The target is the fluoride ion transporter CrcB from Actinomycetota.

Target sequence: MSRRPAAPSALVVSGLTELAAGALSGWVYTAVKRDPKSLRGLGVRAPHRIRQWHLDLAMLGGFTAICGIAVPDAPRLTTAALAVGAWTNAFAFLPLAFRPDLEDRPIYAAPVAASFVATSIGFCGIARTAYLRYRGA

Starting minibinder sequence: DERTELTASATLATLSFFASHSIEDGLLDDDEAKLEGYLGFLIFAFGRPFREAFTAKLDKEDSPAAEALRRILRKVLRSL

Modelled complex:
Amino acid sequence: MSRRPAAPSALVVSGLTELAAGALSGWVYTAVKRDPKSLRGLGVRAPHRIRQWHLDLAMLGGFTAICGIAVPDAPRLTTAALAVGAWTNAFAFLPLAFRPDLEDRPIYAAPVAASFVATSIGFCGIARTAYLRYRGA
Amino acid sequence: DERTELTASATLATLSFFASHSIEDGLLDDDEAKLEGYLGFLIFAFGRPFREAFTAKLDKEDSPAAEALRRILRKVLRSL
Repeated sequence: MSRRPAAPSALVVSGLTELAAGALSGWVYTAVKRDPKSLRGLGVRAPHRIRQWHLDLAMLGGFTAICGIAVPDAPRLTTAALAVGAWTNAFAFLPLAFRPDLEDRPIYAAPVAASFVATSIGFCGIARTAYLRYRGA
Repeated sequence: DERTELTASATLATLSFFASHSIEDGLLDDDEAKLEGYLGFLIFAFGRPFREAFTAKLDKEDSPAAEALRRILRKVLRSL
């Protein structure tokens, strides 16, 4: 008789993948800390944005996985919004490492606002699903 | 229940990783708002069972990251 672990949800897979990307981005962050002059030659103008990108990938990836474990039955809209929001919120910092002037431009600000909307839908949907499970118990 | 315990354990591991790197980098003050936001959301969304499980696990930890997280937890709970 064999036992097989349950397949992880798509949200858990997305979160763990983003966490892995966060771990791998640590090589870039280490390079920023050790040799910022070489990275400036490669176009990195705001190295603190690399730290933000690295940490947010790890934290949002981990947090997405946590939500997927805690609320495995969240609706597809909720899980898609959270996954998209988590990836885009973290990656929003990367372009600013090279072009810090973009932060105030509409071509950057509008997608970031869309990312905040997606993240809000995702987290509020997780909370709502968790609440409904609590009430139904 | 088992899911609450797993969620609390995973949260502790994730926040301890972040706090440890923030402390190592000398940037804990800069990162504190994110730590507060995450912890506040999870307590709000998952309620008292999560808060009790997380607090119990955090109280068992003996590290600078755990000390920082305990201070942040107290701050979050005062705000709720």

Every structure and every verdict on binding here is computed rather than measured.

Round 1. Carrying L to M at position 6 and F to I at position 46, the binder is predicted to hold the target more weakly than the starting design does. Originally, binder L6 rests against target I69, and binder F46 on helix 2 lies among target A70, V71, I126 and A130. The variant cannot be placed reliably on the target. Losing the broad aromatic ring may matter, but the two mutations cannot be judged separately. The starting design remains the current lead.

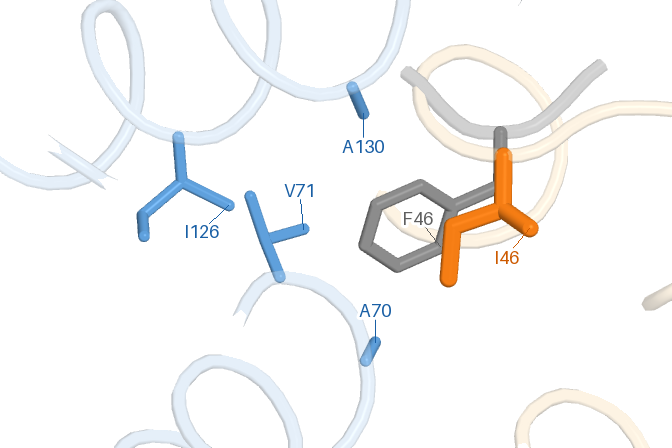
F to I at binder position 46, with the old side chain in gray, the new one in orange, and target A70, V71, I126 and A130 in blue. Throughout, dashed lines are the polar contacts of just the one model drawn; a bond that most other predictions lack is treated as absent in the text.

Round 2. The mutation under evaluation is F to Y at position 17, and the result is a tighter predicted binder than the current lead. This helix 1 ring keeps its contact with target A58 and adds a hydrogen bond to target H54. The new hydroxyl plausibly explains the gain, since it reaches a polar partner without sacrificing the ring's nonpolar contact. Y17 is carried forward.

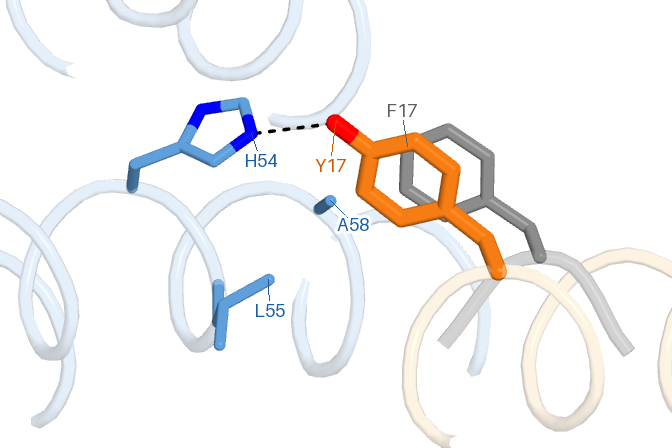
F to Y at binder position 17, with target H54, L55 and A58.

Round 3. For E to D at position 24, the computed call is no real difference. Binder E24 on helix 1 forms a salt bridge with target K33, whereas the shorter D24 finds no lasting partner. That bridge seems dispensable, perhaps because binder D25 also pairs with the same lysine. The current lead keeps E24.

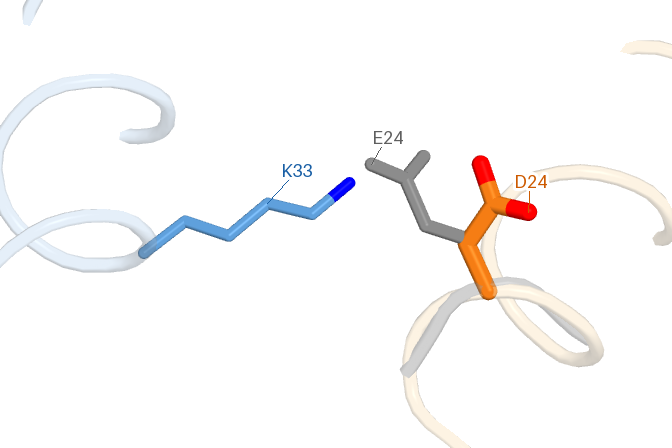
E to D at binder position 24, with target K33.

Round 4. When T to V at position 7 is modeled, the complex is stabilized. Binder T7 on helix 1 only grazes target I66, I69 and A70, while V7 settles against the latter two. Valine has nearly the shape of threonine, with a methyl in place of the hydroxyl, which likely suits this nonpolar patch better. V7 joins the current lead.

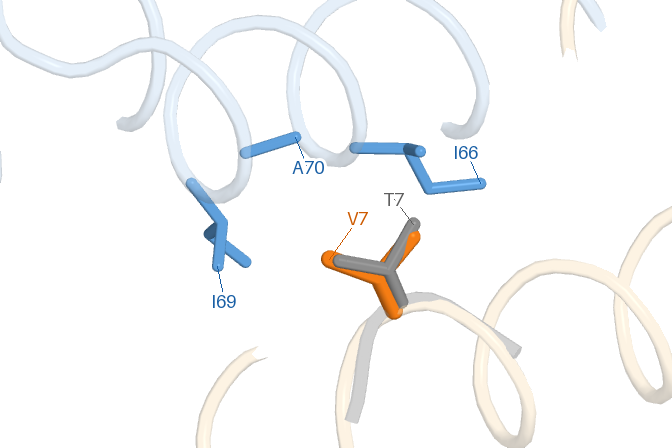
T to V at binder position 7, with target I66, I69 and A70.

Round 5. The variant with F to V at position 18 and L to G at position 27 is expected to bind worse. On helix 1, binder V18 keeps the contact with target M59 but no longer reaches target L55. On helix 2, binder L27 leans on target R51, which G27 hardly meets. Both mutations remove nonpolar surface, and glycine can also loosen a helix, so either could contribute. The pair is dropped.

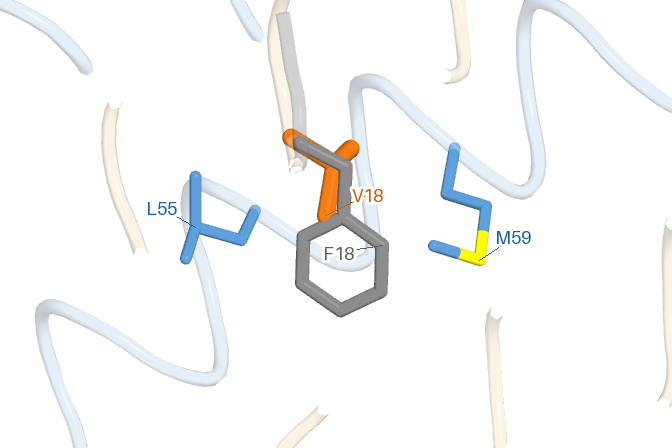
F to V at binder position 18, with target L55 and M59.

Round 6. S to A at position 22 is predicted to impair binding. Either side chain at this helix 1 site only brushes target R51. Elsewhere, target F63 gains contact with binder T14 and L15 and loses it with binder F41. These shifts do not clearly explain the result, and S22 stays.

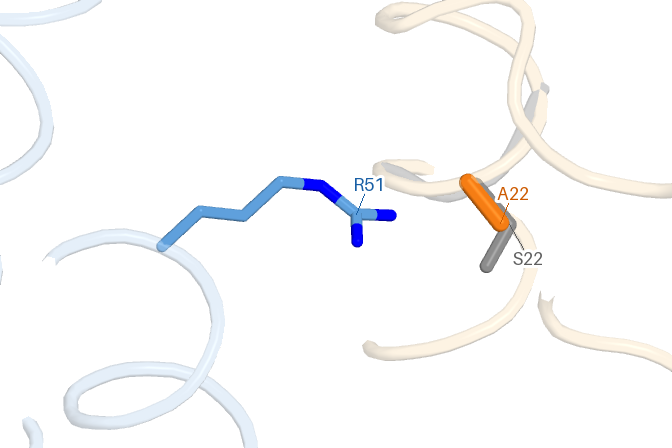
S to A at binder position 22, with target R51.

Round 7. With A to L at position 10, the binder forms a modeled interaction that roughly matches that of the current lead. Both side chains touch target I66 from helix 1. There appears to be room for leucine, but its extra carbons find no new partner. A10 is retained.

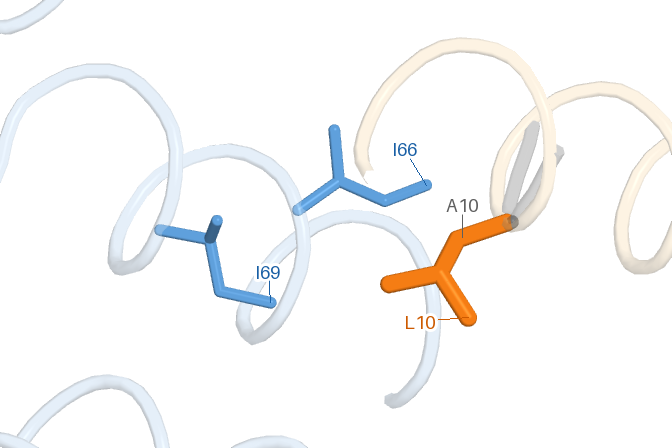
A to L at binder position 10, with target I66 and I69.

Round 8. Here V to Y at position 7 is evaluated, and it gives a far looser predicted binder than the current lead. Binder Y7 keeps the contacts with target I69 and A70 and adds a hydrogen bond to the backbone of that isoleucine. However, binder R3 loses its packing against target I69, A70 and P72. The large ring may displace this neighbor, at a cost the hydrogen bond does not repay. V7 stays.

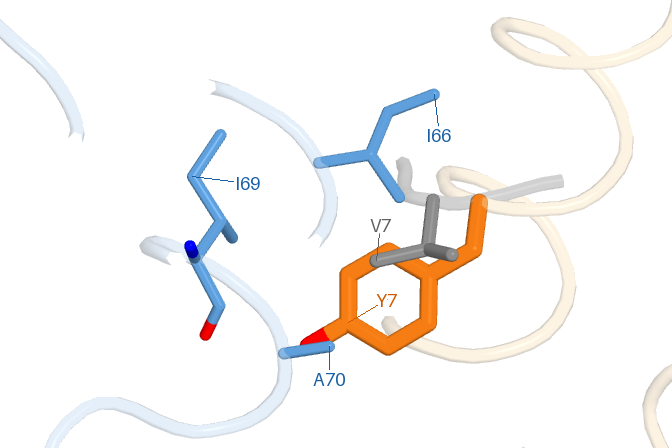
V to Y at binder position 7, with target I66, I69 and A70.

Round 9. For F to V at position 18 together with H to E at position 21, the computed call is better. Binder H21 on helix 1 touches target Y29 and hydrogen bonds to target K33. Its replacement, E21, forms a salt bridge with that lysine and adds a hydrogen bond to the tyrosine. It also reaches target L55, which binder V18 gives up while staying on target M59. Matching an acid to the lysine is a plausible source of the gain, though neither mutation is tested alone. Both enter the current lead.

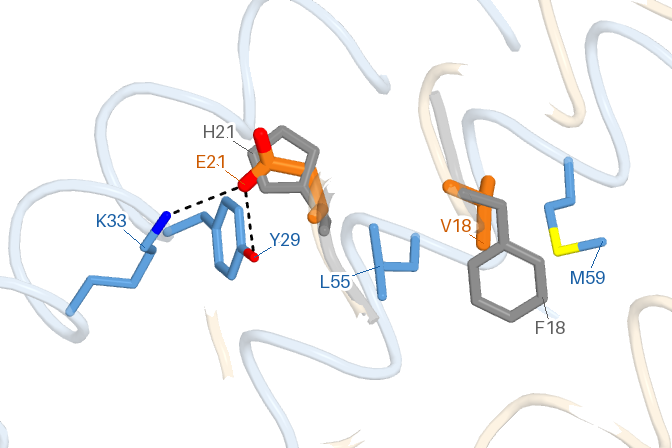
H to E at binder position 21 and F to V at position 18, with target Y29, K33, L55 and M59.

Round 10. When A to Y at position 10 and T to Y at position 11 are modeled, the complex is strongly destabilized. In the current lead, binder A10 sits against target I66 and binder T11 just skims it. The variant has no dependable bound arrangement, so its contacts are unknown, but adjacent rings may be too bulky for this stretch of helix 1. Neither is kept.

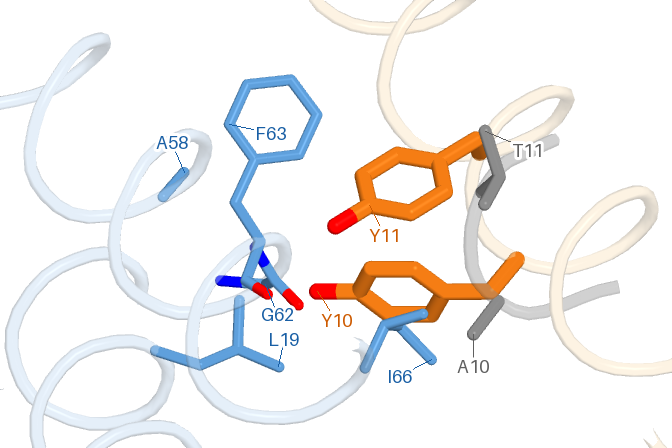
A to Y at binder position 10 and T to Y at position 11, with target L19, A58, G62, F63 and I66.

Round 11. The variant with D to F at position 25 is predicted to bind far worse. Binder D25 on helix 1 hydrogen bonds to target Y29 and forms salt bridges with target K33 and R51. Phenylalanine lies against target Y29 and K33 but can make none of those bonds. The hydrogen bonds from binder Y17 to target H54 and from binder E21 to target Y29 also disappear, as the glutamate turns to the histidine. This basic patch seems to need the acid, and D25 stays.

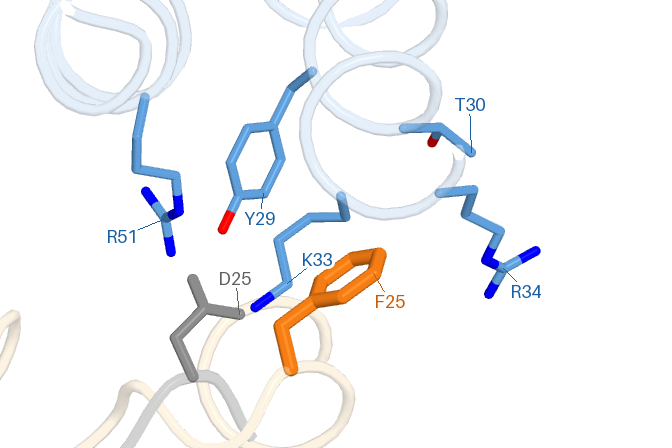
D to F at binder position 25, with target Y29, K33, R34 and R51.

Round 12. A to Y at position 10, now alone, is expected to impair binding severely. Binder Y10 keeps the contact with target I66 and extends to target L19 and G62, so touching more of the target is no guarantee of improvement. Since leucine is tolerated here, the trouble may be the rigid ring or the burial of its hydroxyl. This mutation could be enough to account for round 10, and it is discarded.

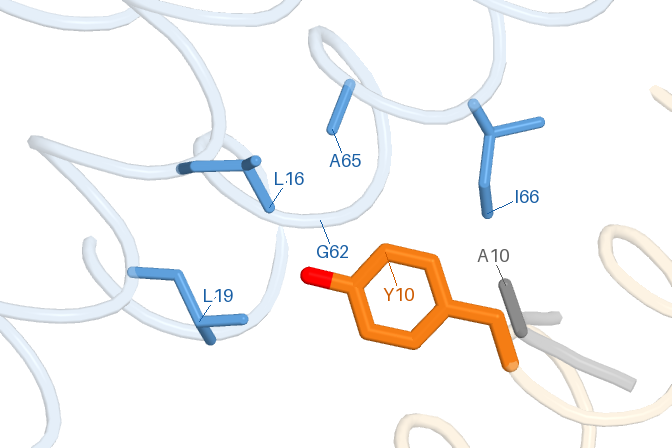
A to Y at binder position 10, with target L19, G62, A65 and I66.

Round 13. Carrying T to M at position 11 and S to W at position 22, the binder forms a much weaker predicted interaction than the current lead. The original helix 1 residues make only glancing contact, binder T11 with target I66 and binder S22 with target R51. No trustworthy placement emerges for the variant. Added bulk at either site could be responsible, and the current lead is unchanged.

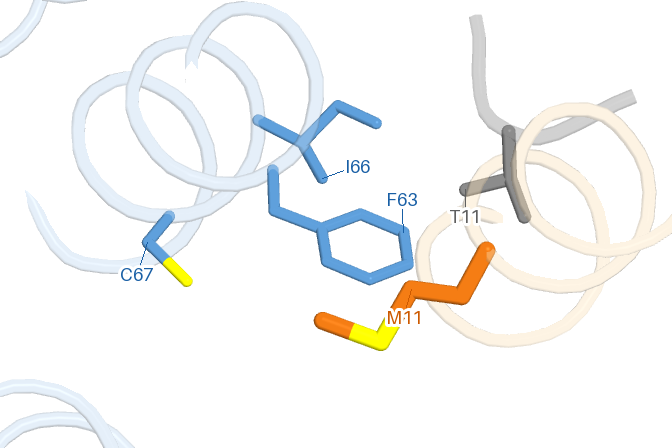
T to M at binder position 11, with target F63, I66 and C67.

Round 14. Under evaluation is L to I at position 35, and the resulting binder is computed to be tighter than the current lead. Binder L35 on helix 2 touches target M59, whereas I35 has no persistent target contact. Meanwhile binder T14 gains contact with target M59, binder F46 reaches target C67, and binder E21 leaves target L55. The benefit may be indirect, through a small change in how the helices sit. I35 is carried forward.

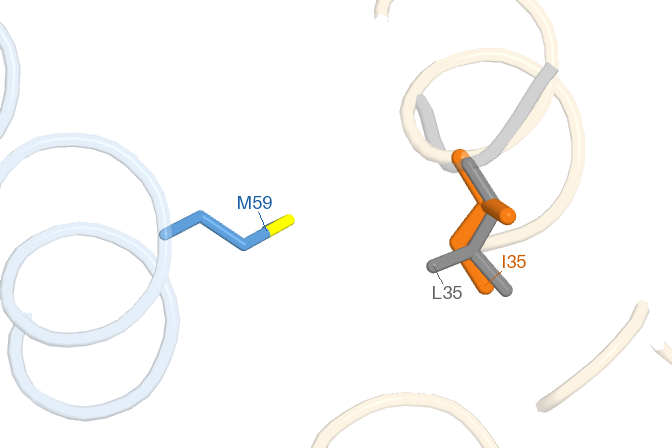
L to I at binder position 35, with target M59.

Round 15. For T to W at position 11, the predicted call is far worse. Binder T11 lies at the fringe of target F63 and I66, and W11 presses against both. At the same time, binder T14 loses target M59 and F63, and binder V7 shifts from target I69 to I66. The indole may wedge helix 1 out of its seat. T11 stays.

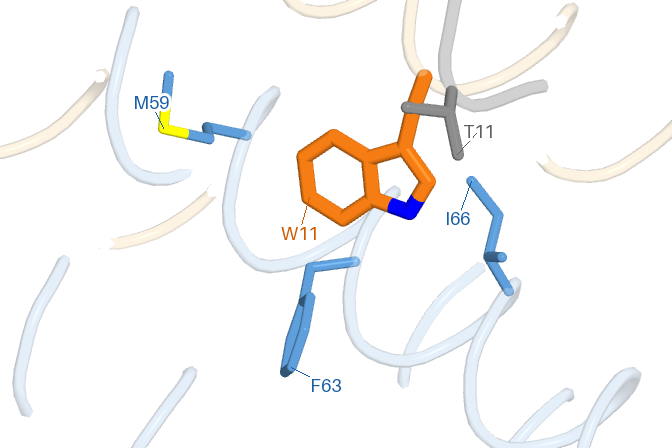
T to W at binder position 11, with target M59, F63 and I66.

Round 16. When V to L at position 7 is modeled, the complex is greatly destabilized. Binder L7 keeps target I69 and A70 and adds target I66, but binder R3 comes away from target A70 and P72. This echoes tyrosine at the same site and suggests that side chains larger than valine disturb the neighboring arginine. The current lead keeps V7.

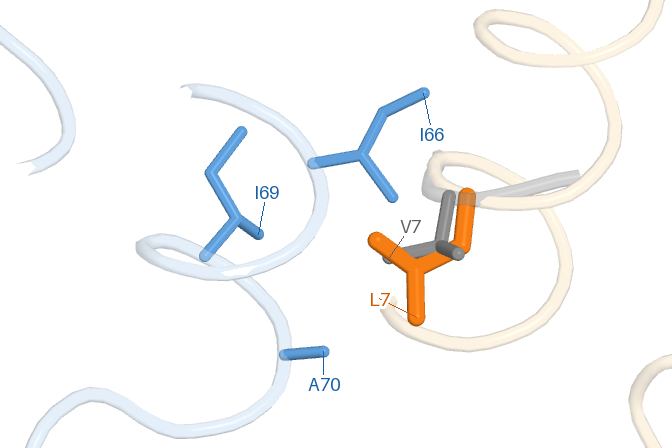
V to L at binder position 7, with target I66, I69 and A70.

Round 17. The variant with V to Q at position 18 and Y to M at position 38 is expected to bind much worse. In the current lead, binder V18 meets target M59, and binder Y38 on helix 2 spans target M59, L60, F63 and F123. The variant's position on the target is too uncertain to assign contacts. A polar amide on a nonpolar surface and the loss of a broad ring are both plausible causes, and the pair is not kept.

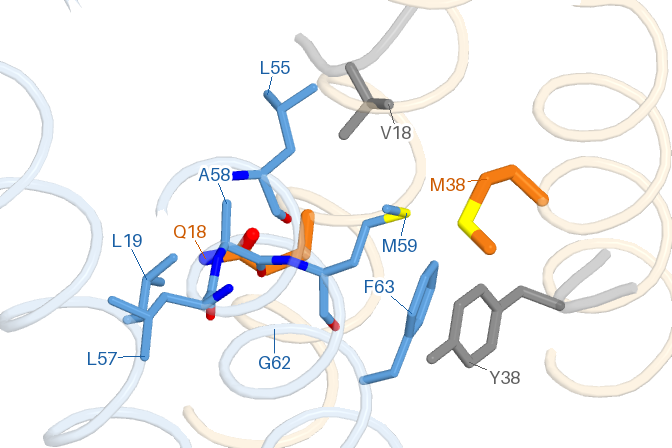
Y to M at binder position 38 and V to Q at position 18, laid onto the earlier design's pose, with target L55, A58, M59 and F63.

The best design overall is the lead from round 14, which has a confidently modeled interface and is predicted to bind far better than the start. It carries T to V at position 7, F to Y at position 17, F to V at position 18, H to E at position 21 and L to I at position 35.

Final sequence: DERTELVASATLATLSYVASESIEDGLLDDDEAKIEGYLGFLIFAFGRPFREAFTAKLDKEDSPAAEALRRILRKVLRSL

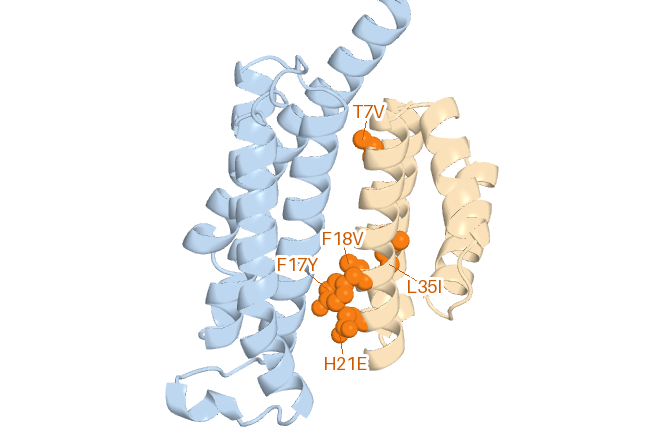
The whole final complex, with the target in pale blue, the binder in pale orange and the side chains that differ from the start as orange spheres.

The predictions favor a binder that covers the target's nonpolar helical face and offers polar partners to the basic patch beside it. At that patch they favor acids, with binder D25 pairing with target K33 and R51, and binder E21, introduced alongside V18, engaging target Y29 and K33. Tyrosine at binder position 17 supplies a hydrogen bond to target H54, while the salt bridge from binder E24 appears optional.

On the nonpolar face, the favored design sets a compact valine at position 7 against target I69 and A70. Binder Y38, F41 and F46 spread aromatic rings over the surface that includes target F63, F123 and I126, although none is tested alone. Isoleucine is preferred to leucine at binder position 35, apparently for indirect reasons.

The predictions disfavor leucine or tyrosine at binder position 7, large aromatics at 10 or 11, alanine in place of S22, and a nonpolar ring in place of D25. Along helix 1, they favor side chains that fit the available space and leave their neighbors seated on the target.